The target is L-dopachrome isomerase from Trichomonas vaginalis.

Target sequence: MPALVIKTNAKFTEEEKSKATEELGNIVSKVLGKPISYVMVTLEDGVAVRFGGSDEKAAFMSLMSIGGLNRAVNKRASAALTKWFTDHGFQGDRIYIVFNPKSAEDWGFNGDTFA

Starting minibinder sequence: SVEEEGRRALLEILGQGLSESEIRTKAMIAEVRLESKYGVDFGARRLSIPEEDREALARAALERVRRAAASGEDEVELDLSEMALVFYILQSQ

Predicted structure:
């Protein structure tokens, strides 16, 4: 059950947000081998970000998942997610991605947990 | 074993006359619970199969489970990779 949370000081049009969340969701689904139907992507743009003392374009992402996160997968996910952002005008060295493995008991869905 | 428990879960899910939405949700929950209990990564299992082969293999395995469920069988021939594909296709509908 993956969720990708994104915060950035860049600004996207509504059309760009729709496309970004779709494409990033497909990347997460492909990298984890998990069905797209339960991938959530949230994009919060236009927020204050300072990194390395600079407010130049930057992005912070958190990828949470029940299962599927490990050393090898995280490297591939970082590469694929970073590539999407560099294709859209970001610098790769201004992108942080944090990988947050979760247990089934800590993930609520439809009024219950996955435990 | 994960194989025995997974086969039983799929037979139960597909043998109850549930809607596609209900099957999708129950398949999702069963997959996650099996992964958690046994430390199995069904996503990785699916990714080990060439992408061009996944849909055909998934549909063939799903048909096998559907036939067994319809016949009231409590067993079905389904290895772990086929199981991963069946869980995936049920969640993609």
């Amino acid at each position: 059950m993956p969720a990708l949370v994104i915060k950035t000081n860049a600004k996207f049009t509504e059309e760009e947000k729709s496309k970004a969340t779709e494409e990033l969701g497909n990347i997460v689904s492909k990298v984890l081998g998990k069905p797209i139907s339960y991938v959530m992507v949230t994009l919060e743009d236009g927020v204050a970000v300072r990194f390395g003392g600079s407010d130049e374009k930057a992005a912070f992402m958190s990828l949470m998942s029940i299962g599927g996160l490990n050393r090898a997968v995280n490297k591939r996910a970082s590469a694929a997610l970073t590539k999407w952002f560099t294709d859209h005008g970001f610098q790769g060295d201004r992108i942080y991605i944090v990988f947050n493995p979760k247990s089934a008991e800590d993930w609520g869905f439809n009024g219950d947990t996955f435990a | 074993s994960v194989e025995e428990e997974g086969r039983r879960a799929l037979l139960e899910i597909l043998g109850q006359g549930l809607s596609e939405s209900e099957i999708r949700t129950k398949a999702m929950i069963a997959e996650v619970r099996l992964e958690s209990k046994y430390g199995v990564d069904f996503g990785a299992r699916r990714l080990s199969i060439p992408e061009e082969d996944r849909e055909a293999l998934a549909r063939a395995a799903l048909e096998r489970v559907r036939r067994a469920a319809a016949s009231g069988e409590d067993e079905v021939e389904l290895d772990l990779s086929e199981m991963a594909l069946v869980f995936y296709i049920l969640q993609s509908q």

The structures and binding effects described here were predicted by a model and never measured, so they are at best reasonable guesses.

## Mutant 1: R33E/R46A

The binder's Arg33, in helix 2, hydrogen-bonded to the backbone of target Phe114 and Ala115, and its Arg46, in helix 3, to the backbone of target Gly33. With both swapped, predicted affinity decreased, and the starting design remained the baseline. The mutant could not be placed reliably on the target. Neither new side chain can donate a hydrogen bond as arginine does, which may explain the loss, though the swaps were not separated.

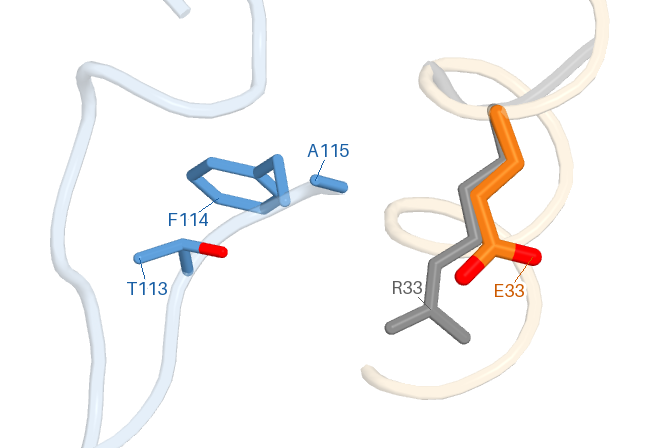
R33E near target Thr113, Phe114 and Ala115, with the mutant laid onto the earlier pose, the old side chain gray, the new one orange and target residues blue. These views use one predicted model apiece and draw its polar contacts as dashes; the text goes by what most predictions agree on, which may be fewer bonds.

## Mutant 2: T25D

Thr25, in the binder's helix 2, only grazed target Phe109. The aspartate mutant was predicted to bind better and became the baseline. Asp25 hydrogen-bonded to target Tyr38, as did the neighboring binder residue Arg24. A carboxylate is a good partner for a tyrosine hydroxyl, so the swap probably put an underused position to work.

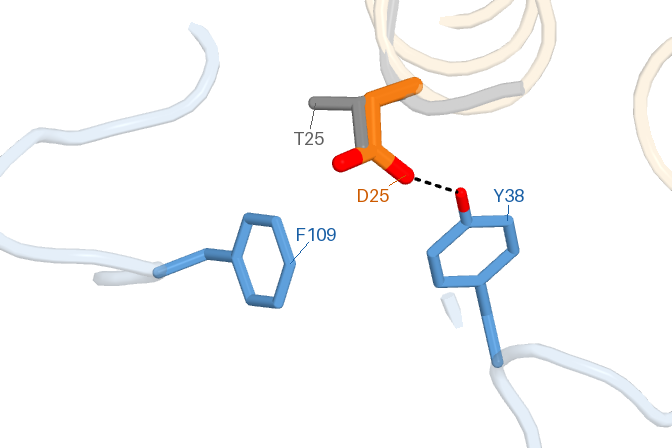
T25D with target Tyr38 and Phe109.

## Mutant 3: R24N

The binder's Arg24 lay against target Tyr38 and hydrogen-bonded to it. Asparagine was predicted to be neutral, and the baseline stayed. Asn24 lost the packing but made a backbone hydrogen bond with Tyr38, suggesting that the long side chain was dispensable.

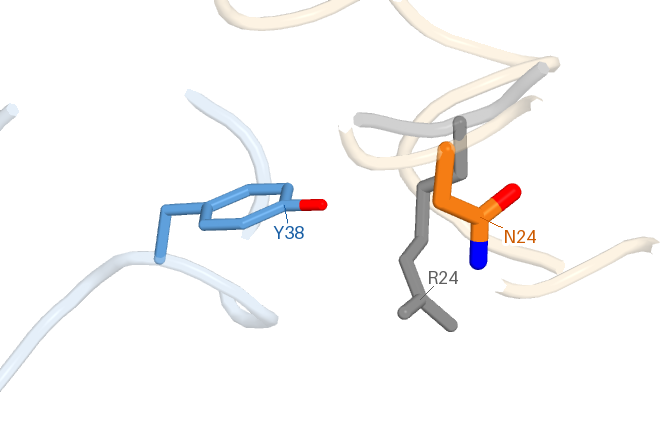
R24N with target Tyr38.

## Mutant 4: R24A/V32A

These swaps shortened binder Arg24, which contacted target Tyr38, and binder Val32, which sat in helix 2 against the target's hydrophobic Met1, Ile66 and Phe114. Predicted affinity increased, and both were carried forward.

Ala24 made a backbone hydrogen bond with Tyr38, while Ala32 still touched Ile66 and Phe114. Elsewhere, binder Asp25 packed against target Phe109, Glu31 formed a salt bridge with target Lys34, and Ser36 hydrogen-bonded to the backbone of target Ala104. Less bulk may have let helix 2 settle closer, although this mutant alone could not divide the credit.

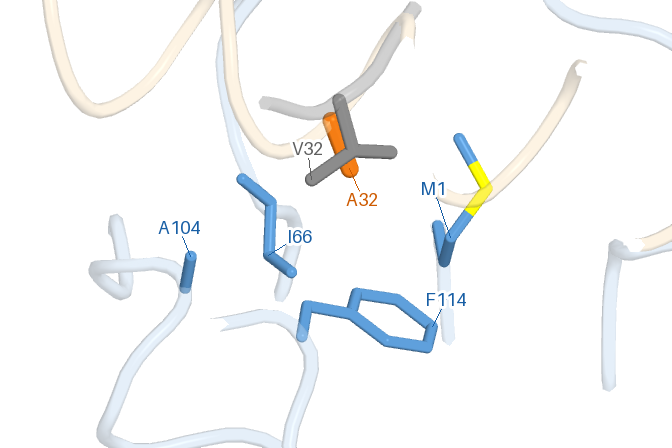
V32A with target Met1, Ile66, Ala104 and Phe114.

## Mutant 5: R33E/D41S

Binder Arg33 rested on target Phe114 and bonded to the backbone there and at Ala115, while Asp41, in a binder loop, brushed target Gly68 and Asn70. This mutant was predicted to bind much worse and was dropped.

Glu33 had no lasting contact, and Ser41 made only glancing ones. Binder Glu35 gained packing on target Gly67, but binder Asp25 and Met28 came away from target Phe109. Backbone carbonyls likely disfavor a carboxylate in place of arginine, though D41S may have contributed.

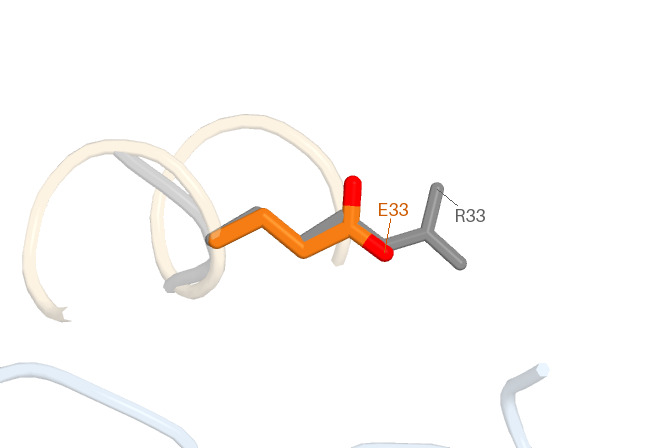
R33E, with the old binder laid onto the new pose and no target residue near enough to draw.

## Mutant 6: R33Y

Here binder Arg33, with its backbone bonds to target Phe114 and Ala115, was swapped alone. Predicted affinity fell sharply, so arginine stayed. Tyr33 packed against Ala115 without those bonds, and the salt bridge from binder Glu31 to target Lys34 disappeared. A rigid ring apparently could not replace a flexible hydrogen-bond donor.

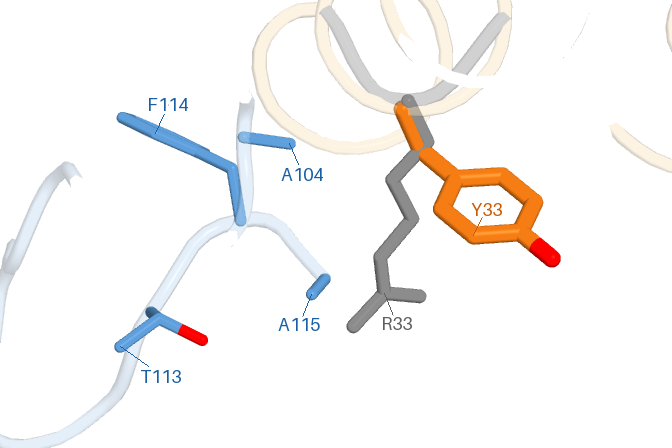
R33Y with target Ala104, Thr113, Phe114 and Ala115.

## Mutant 7: Q91N

Gln91, in the binder's helix 5, packed against target Pro35 and Tyr38 and made a backbone hydrogen bond with target Ser37. With asparagine, predicted affinity was much higher, giving a new baseline.

Asn91 kept the same contacts. Target Tyr38 traded its hydrogen bonds with binder Ala24 and Asp25 for packing and a hydrogen bond with binder Glu31, and binder Arg33 packed against target Ala115. The shorter amide may have allowed a snugger fit around Tyr38.

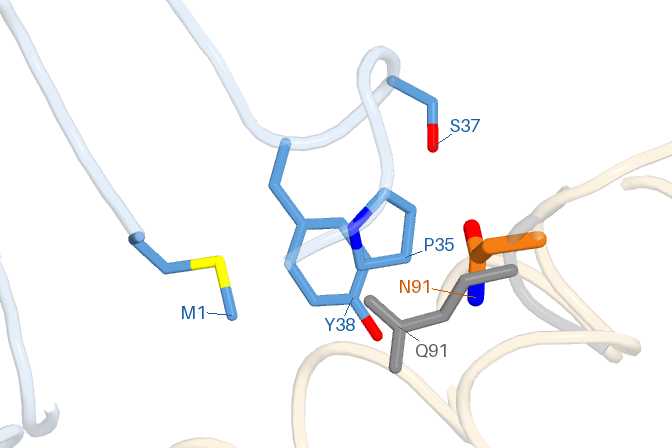
Q91N with target Met1, Pro35, Ser37 and Tyr38.

## Mutant 8: Y88I

Binder Tyr88, also in helix 5, lay across Lys34 and Pro35 in a target loop. Isoleucine was predicted to be strongly deleterious and was not kept. Ile88 reached only Pro35, and a new hydrogen bond from binder Asn91 to target Tyr38 did not compensate. The flat ring probably covered this loop better than a short, branched chain.

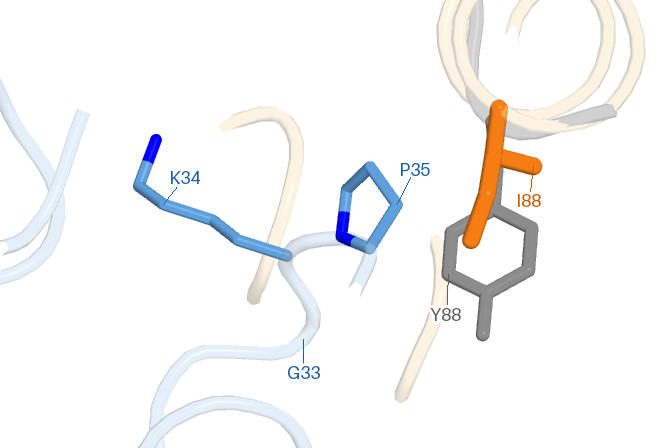
Y88I with target Gly33, Lys34 and Pro35.

## Mutant 9: R33I/D41L

In the baseline, binder Arg33 packed against target Ala115 and bonded to its backbone, while binder Asp41 skimmed target Gly68 and Asn70. The two hydrophobic swaps greatly decreased predicted affinity and were discarded. No dependable binding position emerged. Losing arginine's hydrogen bonding was a plausible cause, but the effect of Leu41 was not isolated.

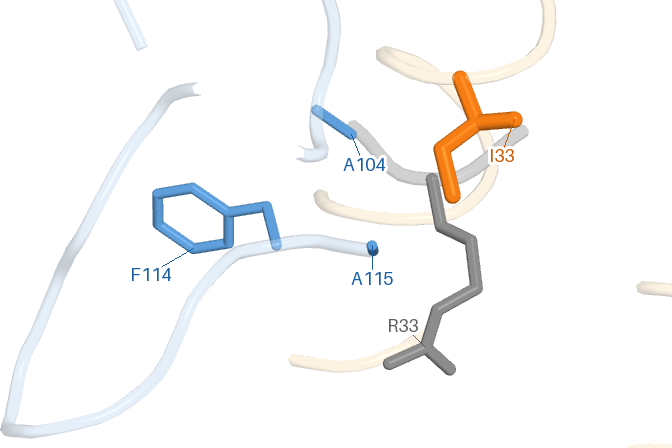
R33I with target Ala104, Phe114 and Ala115.

## Mutant 10: A32F

Binder Ala32 nestled against target Met1, Ile66 and Phe114. The phenylalanine mutant was predicted to bind far worse, leaving the baseline unchanged. Phe32 reached those residues plus target Lys34 and Tyr38, and binder Arg33 gained packing on Phe114. Despite the added contact, the ring was probably too large for helix 2 to sit well.

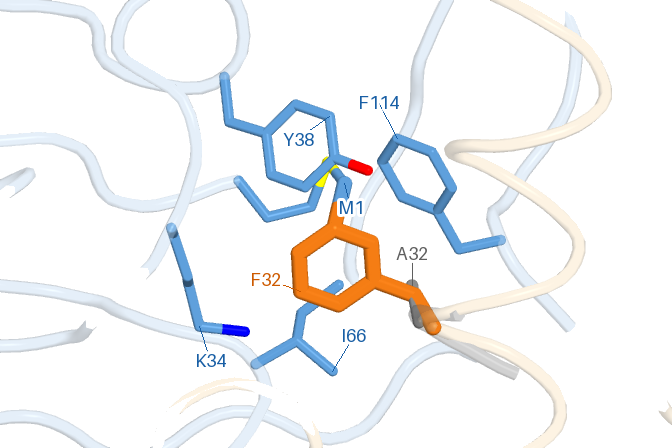
A32F with target Met1, Lys34, Tyr38, Ile66 and Phe114.

## Mutant 11: S36D

Ser36, in the binder's helix 2, touched target Ser103 and Ala104 and hydrogen-bonded to the latter's backbone. Predicted affinity was essentially unchanged with aspartate, and serine was retained. Asp36 reproduced these contacts, and binder Asp25 packed against target Phe109. Either small polar side chain seemed able to serve this loop.

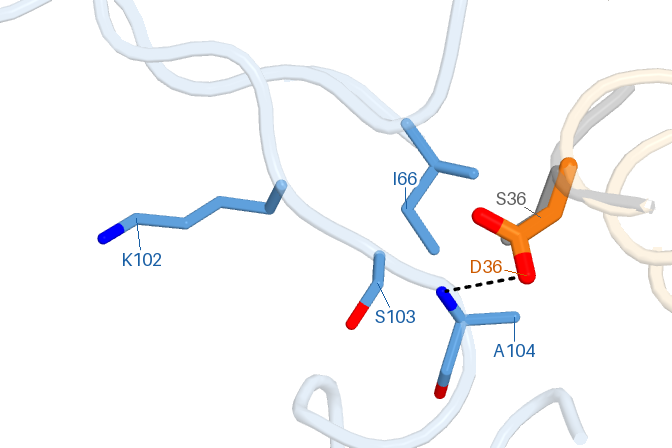
S36D with target Ile66, Lys102, Ser103 and Ala104.

## Mutant 12: M28F/A32D

Binder Met28, in helix 2, packed among target Met1, Tyr38, Phe109 and Phe114, next to binder Ala32 on Met1, Ile66 and Phe114. Predicted affinity was far lower after these swaps, and neither was kept. The model could not dock the mutant convincingly. A charge on the hydrophobic patch, a stiff ring replacing flexible methionine, or both could have been responsible.

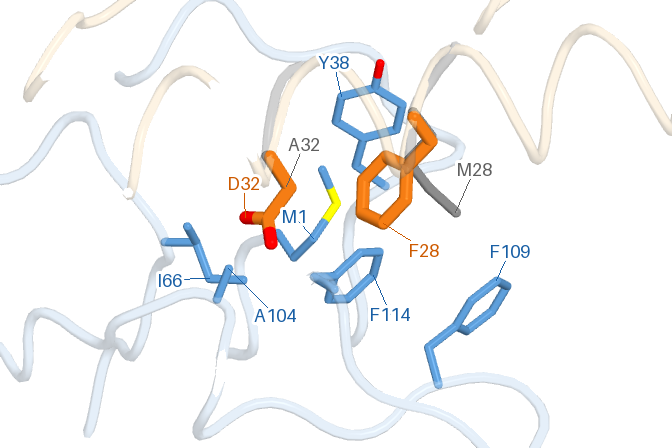
M28F/A32D laid onto the earlier pose, with target Met1, Tyr38, Ile66, Ala104, Phe109 and Phe114.

## Mutant 13: L47I

Leu47, in the binder's helix 3, rested on target Gly33. The swap was predicted to be neutral, so the baseline stood. Ile47 made the same contact, as might be expected of an equally sized aliphatic side chain.

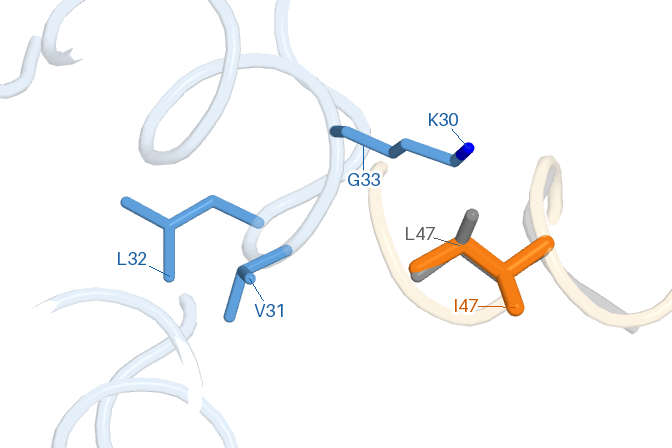
L47I with target Lys30, Val31, Leu32 and Gly33.

## Mutant 14: E35Q

Binder Glu35, in helix 2, formed a salt bridge with target Lys34. The glutamine mutant was predicted to bind worse and was set aside. Gln35 hydrogen-bonded to Lys34 and to the backbone of target Ile66, but these neutral bonds were apparently worth less than the charge pair.

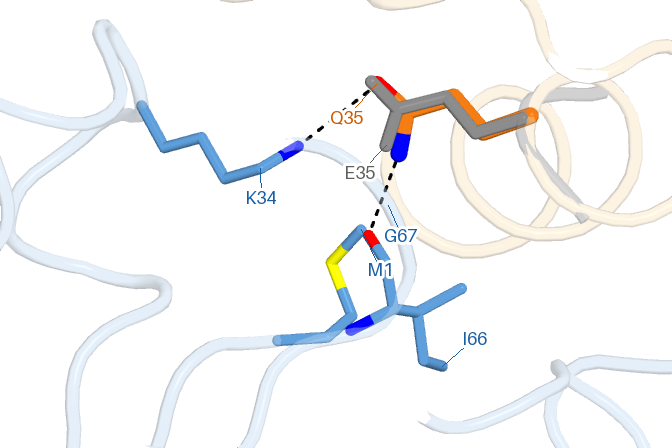
E35Q with target Met1, Lys34, Ile66 and Gly67.

## Mutant 15: L47H

Binder Leu47, lying on target Gly33, was next swapped for histidine. Predicted affinity decreased steeply, and leucine stayed. His47 still touched Gly33 and added a hydrogen bond to the backbone of target Lys30, so the contacts did not explain the drop. A polar ring may suit this spot less than leucine or isoleucine.

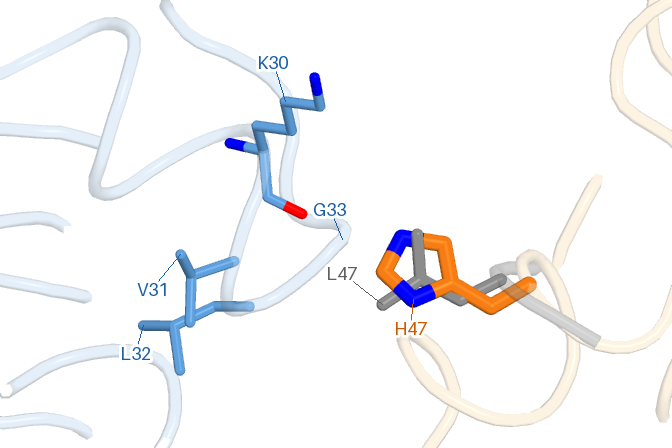
L47H with target Lys30, Val31, Leu32 and Gly33.

## Mutant 16: G43A

Gly43, in the binder's helix 3, made only faint contact with target Leu32 and Gly33. Adding a methyl group was predicted to be highly deleterious, and the baseline was kept.

Ala43 packed against Gly33, and binder Asn91 bonded to target Tyr38. However, binder Leu47 lost Gly33 and binder Tyr88 lost target Lys34. The methyl probably acted as a wedge between the binder and this loop.

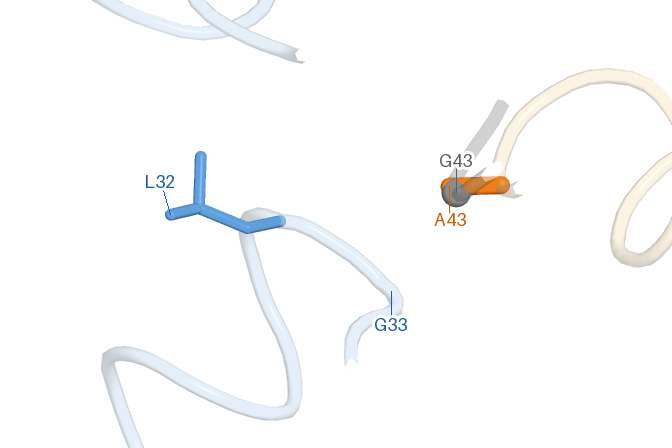
G43A with target Leu32 and Gly33.

## Mutant 17: I29F/A32V

In the binder's helix 2, Ile29 touched target Phe114, and Ala32 touched target Met1, Ile66 and Phe114. With both enlarged, predicted affinity was lower, and the mutant was dropped.

Val32 kept alanine's partners, while Phe29 extended to target Phe109 and Asp112. Binder Arg33 gained a salt bridge with Asp112, a bond to the backbone of target Thr113 and packing on Phe114. Binder Ser36, however, lost target Ala104, suggesting that added bulk shifted the helix.

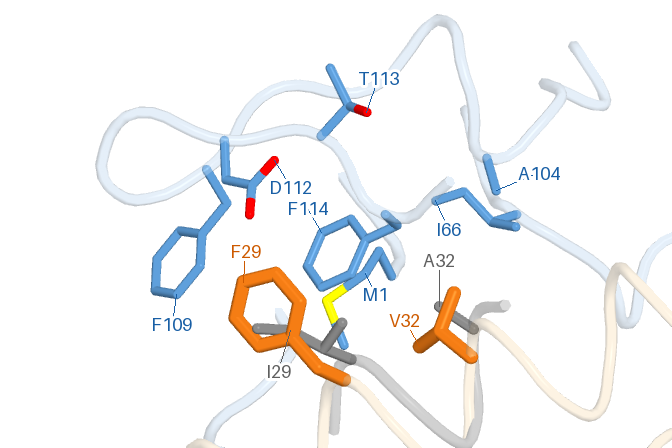
I29F/A32V with target Met1, Ile66, Ala104, Phe109, Asp112, Thr113 and Phe114.

## Mutant 18: E20P

Glu20, early in the binder's helix 2, had no consistent contact with the target. Proline left predicted affinity about the same and was not adopted. It also stayed off the interface, and was presumably tolerated because proline can fit a helix's first turn.

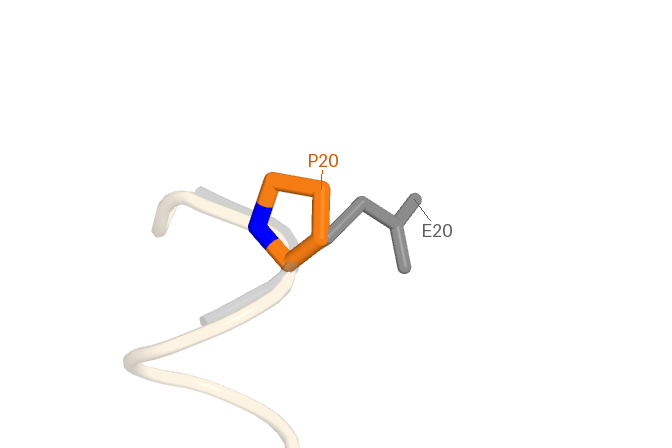
E20P, with no target residue near enough to draw.

## Mutant 19: A32V

Binder Ala32, against target Met1, Ile66 and Phe114, was returned to valine on its own. The mutant was predicted to bind worse, so alanine remained. Val32 touched the same residues, but binder Ser36 again lost its packing and hydrogen bond with target Ala104. Valine probably propped the helix away from that loop, which suggests that V32A contributed to the gain in mutant 4.

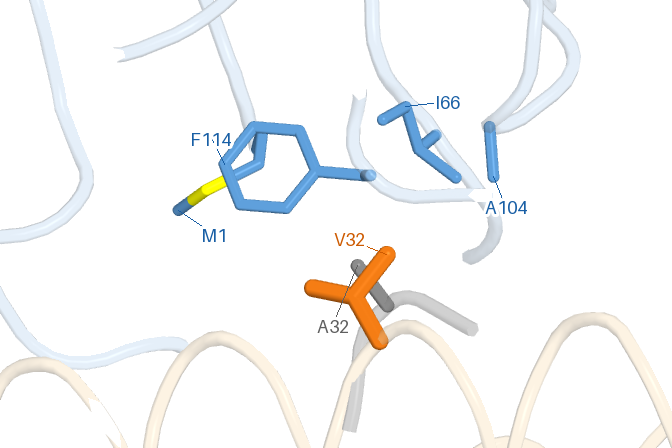
A32V with target Met1, Ile66, Ala104 and Phe114.

## Final design and target preferences

The best design was mutant 7, carrying R24A/T25D/V32A/Q91N. It had a confidently modelled interface and was predicted to bind much better than the starting design.

Final sequence: SVEEEGRRALLEILGQGLSESEIADKAMIAEARLESKYGVDFGARRLSIPEEDREALARAALERVRRAAASGEDEVELDLSEMALVFYILNSQ

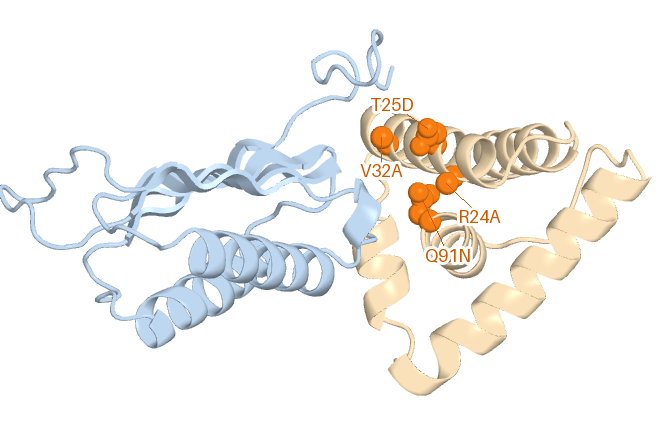
The final complex, with the target pale blue, the binder pale orange and side chains that differ from the start as orange spheres.

The predictions favored a close-fitting helix 2, with binder Met28, Ile29 and a small Ala32 covering the hydrophobic patch around target Met1, Ile66, Phe109 and Phe114. Around that patch, they favored Arg33 bonding to the backbone at target Ala115, serine or aspartate at binder position 36 against target Ala104, and acidic Glu31 and Glu35 facing target Lys34.

Along the target's stretch from Gly33 to Tyr38, the preferred binder had glycine at 43, leucine or isoleucine at 47, a tyrosine ring at 88 and the shorter amide, asparagine, at 91. Binder Arg46 bonded to the backbone of Gly33 but was never tested alone.

The predictions argued against bulk at binder positions 32 and 43, replacing Arg33, neutralizing Glu35, histidine at 47 and isoleucine at 88. Extra contacts often came with lower predicted affinity, especially when they displaced existing ones.